# Fitting a minibinder to a helical face of sigma-24

How can a small protein cover exposed leucines when charged side chains surround them? This site on RNA polymerase subunit sigma-24 from Monoglobus pectinilyticus mixes leucine with glutamate, lysine and arginine, so a binder has to bury greasy surface without stranding charges away from water. All structures and binding outcomes here are computed, not measured.

Target sequence: MTAERLRQYKSIKAEIEELAEQIQMLESSDIVQGSDREFPYIKHNMKVETAECDRTRELLRKELQLLKTEYRKLNEFINNIADSEIRRIFRYRYIEGWTFQKIAFRMNETDESYPRRKHNKYLKNIKVAENAENHML

Starting minibinder, 87 residues: SKEKKAEKATKKKVKKEYPGNKKYQKKVMKEWRKAKKKMVKKGRPPTPKDELKMLIIIFQFFLDNPDIPFSRELGRKMLENLVLAGQ

This is the structural model for those sequences.
Amino acid sequence: MTAERLRQYKSIKAEIEELAEQIQMLESSDIVQGSDREFPYIKHNMKVETAECDRTRELLRKELQLLKTEYRKLNEFINNIADSEIRRIFRYRYIEGWTFQKIAFRMNETDESYPRRKHNKYLKNIKVAENAENHML
Amino acid sequence: SKEKKAEKATKKKVKKEYPGNKKYQKKVMKEWRKAKKKMVKKGRPPTPKDELKMLIIIFQFFLDNPDIPFSRELGRKMLENLVLAGQ
């Protein structure tokens, strides 16, 4: 688990909500529309026929499944942090999107680097543990 | 060439996505190269239907390999480079 993956938490949550809404709109509109539709990865509008509507829904459902899997892994990682203080730091940092300065203030710490040190040490320790586990296999 | 440029760009993104995990990098690059061969073999510029087909292949790969982390940015870059390679 990396900080780069964890930084995606809020955007993944928003993307899941947006995709679920987009799929709902396509399912509610089973009528063939001759209009262009914007797709997340295709930079140009594409005229959508009935068969392409079905394929588009398949694509969006697959993407939603992928995002939900990553979102679940991020939530499981944070929720499984045994140390309550470290778990609170990760929730503030990645779920609420706070700066380490704001986290320190919220936790009544005068040293704004304190939550950053705890966070960085935890990720370092997790990486060491992940490497040791791989060598045991 | 556009094909070589696309592969280099994809490899750079995959290395950044999976730092220190060469197993994931190799699996993702192998799947990307396989999709690239299909795109280039058509002998014509990619169409919107080609792009949809490639996205379904990419997403199915990640669904079949759930241990490999997925991001929308990676998926977008992989498709973008497939389209470039097929030009």

Each variant is made from, and compared with, the working design, meaning the best one so far. Target residues are always labelled as such; all others belong to the binder.

## Helix 3 and its flanking contacts

Problem: In helix 3, L55 rests against target L59, and Q60 hydrogen-bonds to target K62. What does L55I+Q60K do?

Solution: It ranks far worse, and the model cannot place the binder reliably. Lysine may repel target K62, or isoleucine may fit poorly; the pair cannot separate these effects.

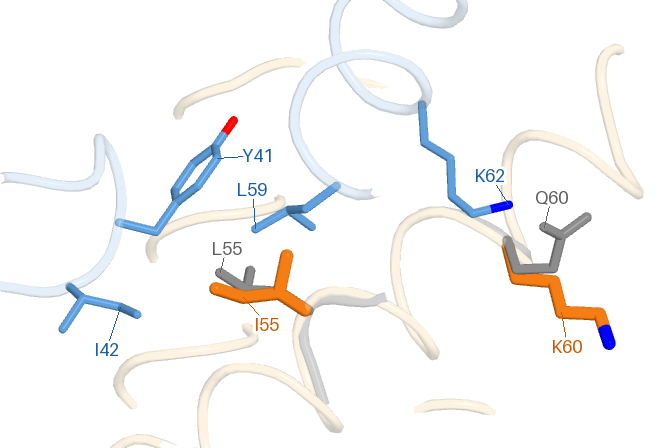
L55I+Q60K overlaid on the earlier pose near target L59 and K62, with old side chains gray, new ones orange and target residues blue. Only one of the repeated predictions is pictured each time, with dashes for its possible hydrogen bonds; a bond that most other predictions lack is treated as absent in the text.

Problem: K49 in helix 3 touches target E52, while R72 in helix 4 forms salt bridges with target E15 and E63 and touches target L67. How does K49L+R72D fare?

Solution: Predicted binding is weaker, with no dependable pose. Aspartate facing two glutamates is a plausible cause, though the loss of K49 may contribute.

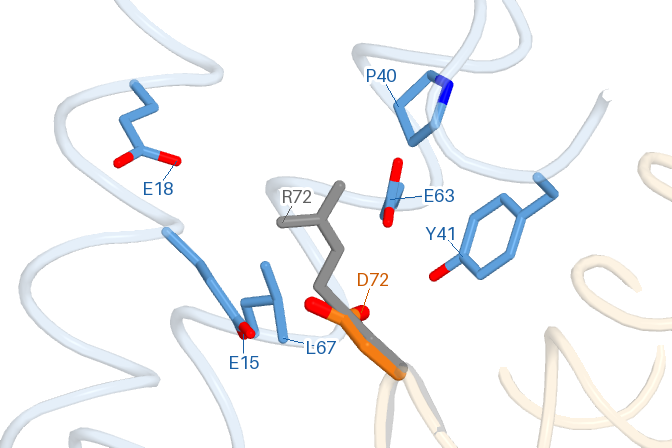
R72D overlaid on the earlier pose near target E15, E63 and L67.

Problem: Neither P48 nor K53, both in helix 3, keeps steady contact with the target. What follows from P48Q+K53D?

Solution: The pair is favored by the calculation and enters the working design. Q48 lies against target H44 and M46, and D53 forms a salt bridge with target R55. Either new attachment could account for the gain.

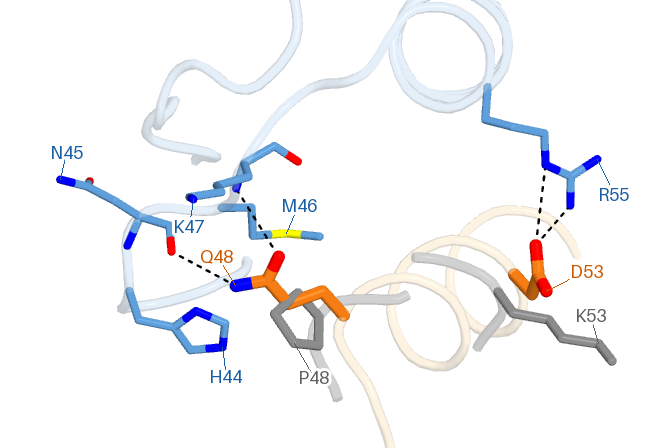
P48Q+K53D with target H44, M46 and R55.

Problem: Q48 now touches target H44 and M46, and the backbone of loop residue P66 hydrogen-bonds to target K73. What about Q48M+P66L?

Solution: This variant is much less likely to bind, by the model, and finds no convincing placement. Losing the polar amide or the proline's stiffness might be responsible.

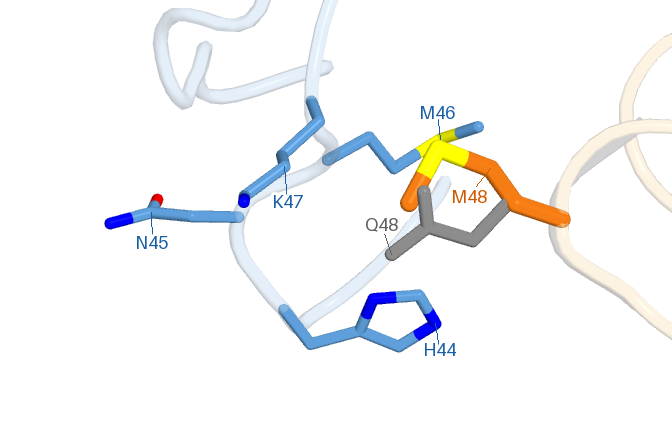
Q48M overlaid on the earlier pose near target H44 and M46.

Problem: L55 touches target Y41 and L59, and R72 pairs with target E15 and E63. How does L55I+R72H compare?

Solution: It is predicted to be strongly deleterious, leaving the pose uncertain. Histidine, shorter and mostly uncharged, probably cannot replace arginine's salt bridges. However, L55I has now appeared in two poor variants and may share the blame.

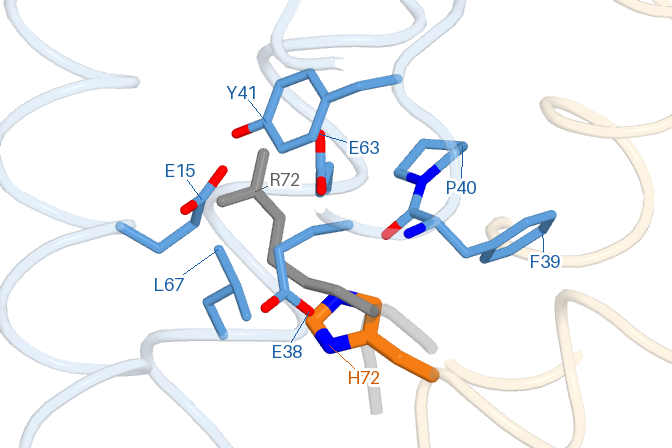
R72H with target E15, E63 and L67.

## The rim of the interface

Problem: E51 in helix 3 has no steady partner, while P66 makes its backbone bond to target K73. What does E51D+P66A do?

Solution: It ranks worse, and the binder sits differently. D51 forms a salt bridge with target R55, and A66 meets target E4 and R5. These contacts apparently do not make up for leaving the earlier arrangement.

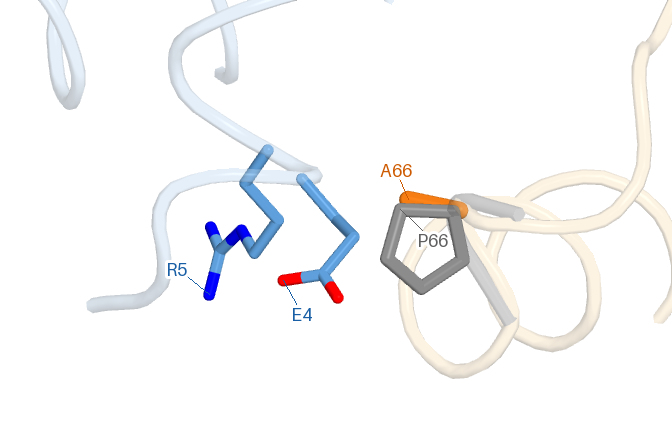
P66A near target E4 and R5, with the old binder overlaid on the new pose.

Problem: Loop residue D67 only grazes target K73, as E80 in helix 4 does target K43. What happens with D67A+E80V?

Solution: Predicted binding is much weaker, and no reliable complex emerges. Such faint contacts do not explain the drop, although both swaps remove acids near target lysines and may cost longer-range attraction.

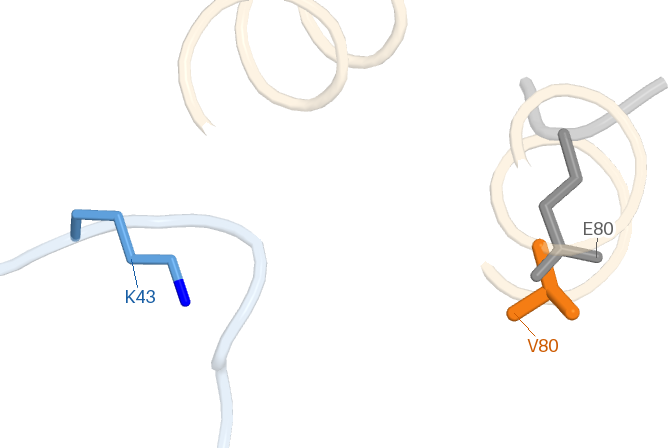
E80V with target K43.

Problem: D53 pairs with target R55, and L63 in helix 3 lies against target K62, Q65 and L66. How does D53K+L63F fare?

Solution: The calculation strongly disfavors it and settles on no clear pose. Lysine likely turns attraction to target R55 into repulsion, and phenylalanine may crowd the space that leucine fills.

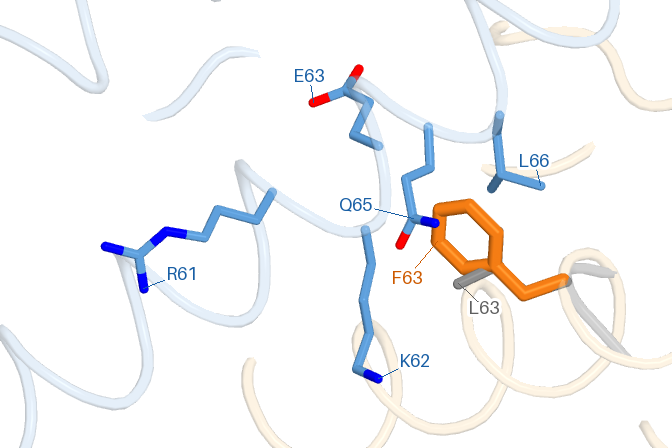
L63F overlaid on the earlier pose near target K62, Q65 and L66.

Problem: In the working design, K49 makes only glancing contact with target E52. What does K49L do alone?

Solution: It ranks far worse, without a trustworthy pose. The contacts do not explain this. Lysine may matter through overall charge, or by keeping an exposed part of the helix polar.

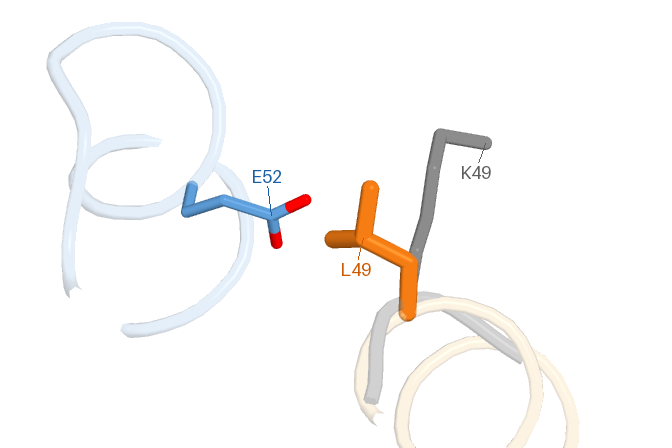
K49L overlaid on the earlier pose near target E52.

## The middle of helix 3

Problem: I56 sits against target R55, E58, L59 and K62. What is the effect of I56Y?

Solution: Predicted binding is much stronger, and the swap is carried forward. Y56 touches only target L59 and K62, but elsewhere L52 gains contact with target L59, L55 with target F39, and F70 with target L67. The ring suits leucine and the hydrocarbon stem of lysine, and may seat the whole binder better.

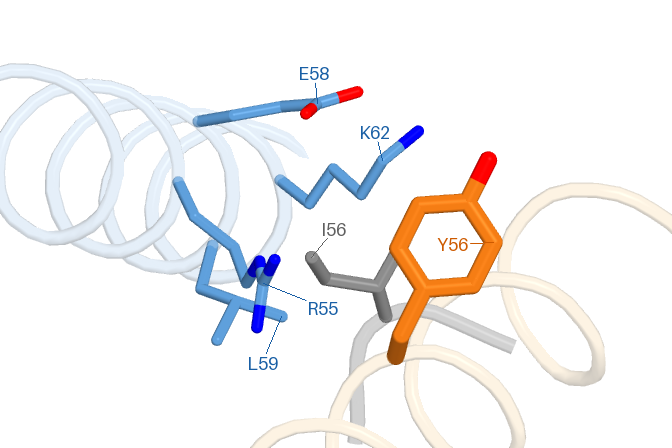
I56Y with target R55, E58, L59 and K62.

Problem: K49 now brushes target R55, while L63 covers target K62, Q65 and L66. What comes of K49M+L63A?

Solution: The pair is predicted to be strongly deleterious. M49 settles against target R55 and F70 reaches target E63, but A63 keeps just a faint touch on target L66. Alanine probably leaves a gap, though removing K49 is already costly in K49L.

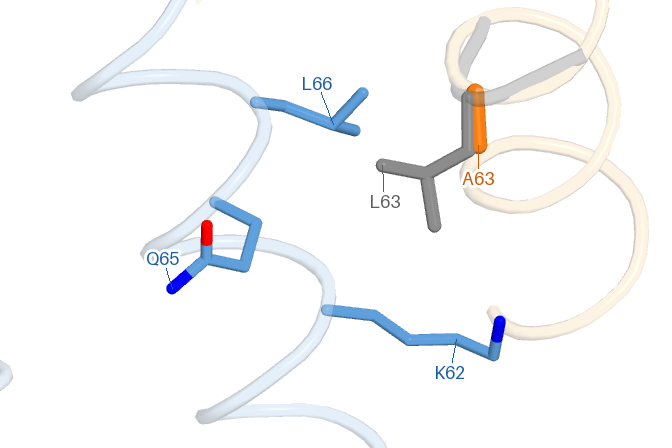
L63A with target K62, Q65 and L66.

Problem: Y56 touches target L59 and K62. One helical turn along, F59 contacts target Y41, L59, K62, E63 and L66. How does Y56W+F59Y compare?

Solution: It ranks about the same, so the working design stays. W56 adds contacts with target R55 and E58, while Y59 hydrogen-bonds to target E63 and loses target Y41. Both positions seem to accept other aromatic rings, at least together.

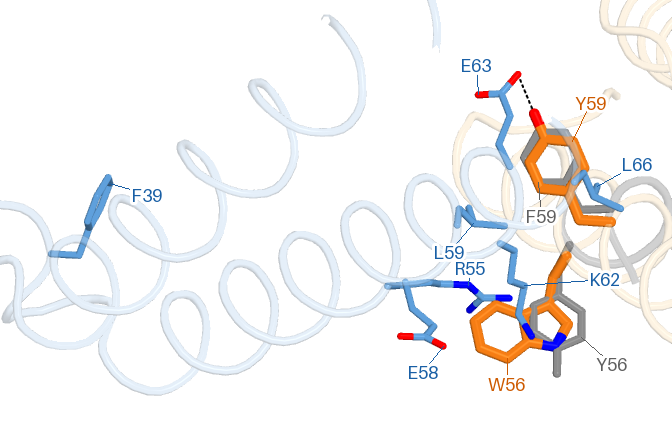
Y56W+F59Y with target R55, L59, K62 and E63.

## The loop and the target's leucine patch

Problem: P66 bonds to target K73 through its backbone. What does P66Q change?

Solution: The swap is predicted to be neutral and is not kept. Q66 preserves the bond, which needs no particular side chain, although L55 loses target F39 and Y41, and F59 also loses target Y41. Proline thus appears dispensable, so its loss alone is unlikely to explain the earlier paired variants.

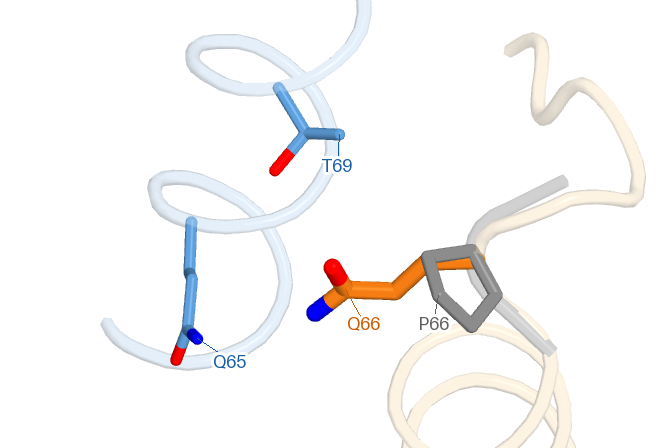
P66Q with target Q65 and T69.

Problem: L52 in helix 3 touches target I42 and L59, and loop residue F70 rests on target L66 and L67. What about L52S+F70Y?

Solution: This variant is more likely to bind, by the model, and becomes the working design. S52 meets target R55, while Y70 keeps both leucine contacts and hydrogen-bonds to target E63. L55 loses target F39 and Y41, and F59 parts from target Y41. Tyrosine plausibly helps by serving greasy and charged neighbors at once, but serine may contribute too.

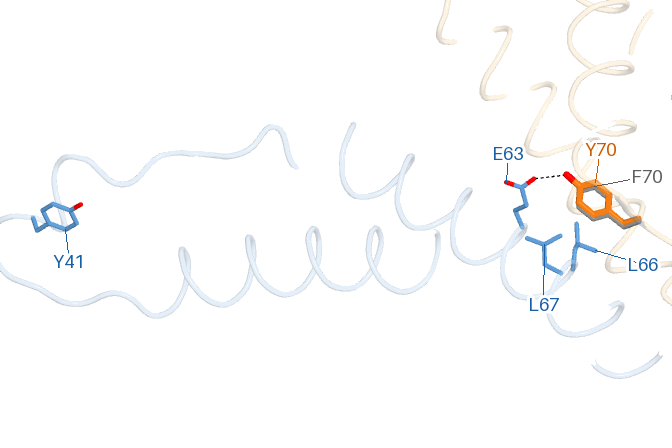
F70Y with target E63, L66 and L67.

Problem: F59 spans target L59, K62, E63 and L66. How does F59I fare?

Solution: It ranks far worse, with no reliable placement. Isoleucine is hydrophobic too, but it branches next to the backbone and may lack the reach or shape this spot needs.

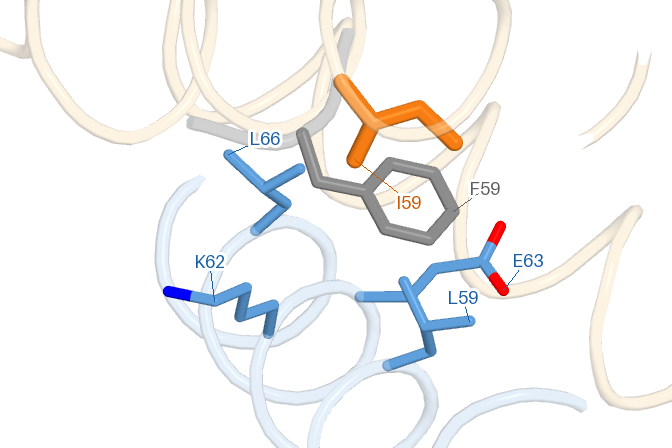
F59I overlaid on the earlier pose near target L59, K62, E63 and L66.

Problem: F62 in helix 3 leans on target L66. What follows from F62I?

Solution: Predicted binding is far weaker, and the pose is unresolved. The broad ring may shield target L66 or support the binder's own fold in a way isoleucine cannot.

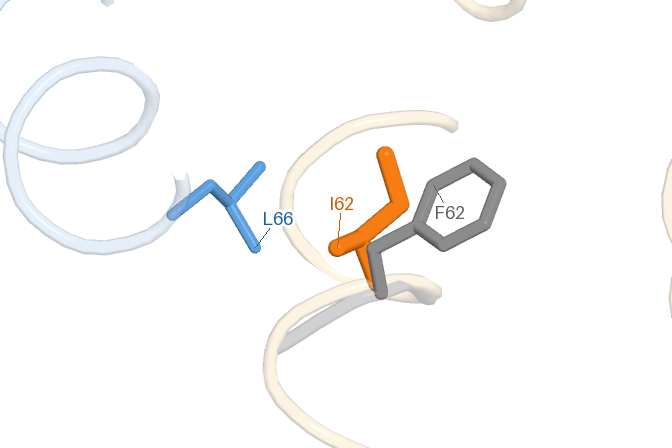
F62I overlaid on the earlier pose near target L66.

Problem: S52 touches target R55, and F59 lies across target L59, K62, E63 and L66. What does S52K+F59L do?

Solution: Predicted binding is about unchanged, and neither swap is kept. K52 forms a salt bridge with target E52, hydrogen-bonds to target T56 and touches target L59. The binder's L59 retains the ring's partners. Leucine's shape seems to fit better than isoleucine's, although K52 could be masking a cost.

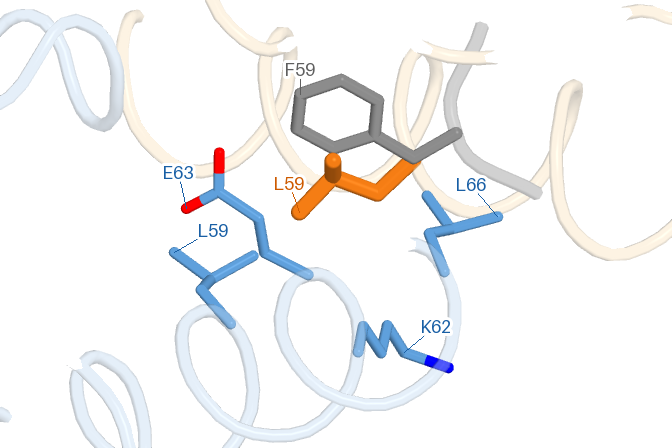
F59L with target L59, K62, E63 and L66.

Problem: F59 has those same partners, while Y70 bonds to target E63 and covers target L66 and L67. How does F59L+Y70F compare?

Solution: It is disfavored by the calculation. The binder's L59 no longer reaches target E63, and F70 touches that glutamate without a hydrogen bond, though R72 gains a salt bridge with target E15. A looser hold around target E63 is a likely cause, to which either swap could contribute.

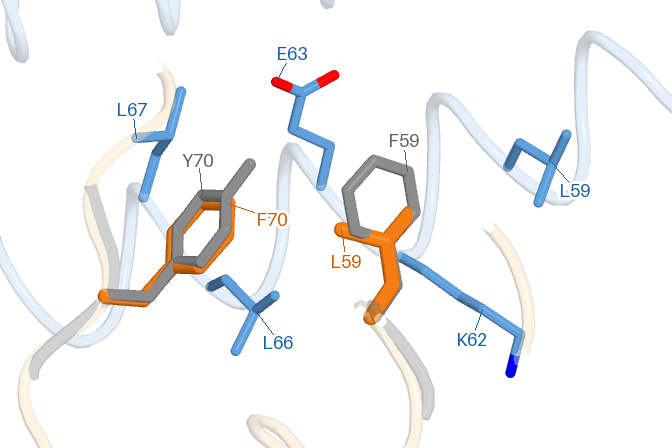
F59L+Y70F with target E63, L66 and L67.

## The whole interface

The best design overall carries P48Q+L52S+K53D+I56Y+F70Y. It ranks far better than the start, and its interface is predicted with confidence.

Final sequence: SKEKKAEKATKKKVKKEYPGNKKYQKKVMKEWRKAKKKMVKKGRPPTQKDESDMLYIIFQFFLDNPDIPYSRELGRKMLENLVLAGQ

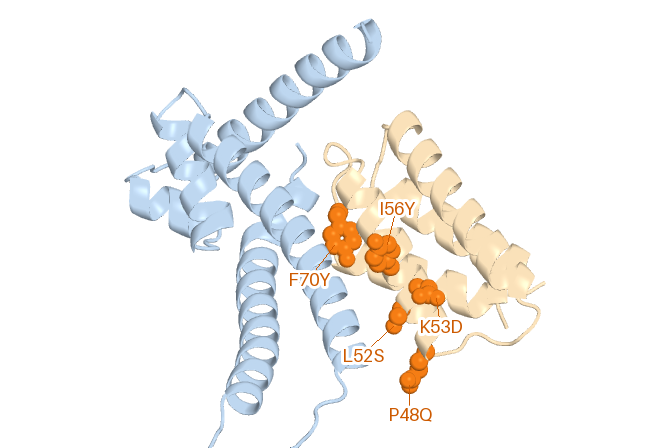
The final complex, with the target pale blue, the binder pale orange and side chains that differ from the start as orange spheres.

The predictions favor large hydrophobic side chains along target L59, K62 and L66: an aromatic ring at binder position 56, phenylalanine at 59 and 62, and leucine at 63. Tyrosine or leucine at 59 is tolerated in certain pairings. Around this core, the favored design offers polar partners: D53 for target R55, Q60 for target K62, and Y70 and R72 for target E63. The evidence for these, and for Q48, S52 and L63, comes from paired swaps. Position 66 reaches target K73 through its backbone and accepts proline or glutamine.

The calculations argue most directly against isoleucine at 59 or 62 and leucine at 49. Less directly, they discourage isoleucine at 55, alanine or phenylalanine at 63, lysine at 53 or 60, replacing R72, and removing the acids at 67 and 80 together. Overall, they favor covering the target's leucines with well-fitting side chains while giving the neighboring charges complementary partners.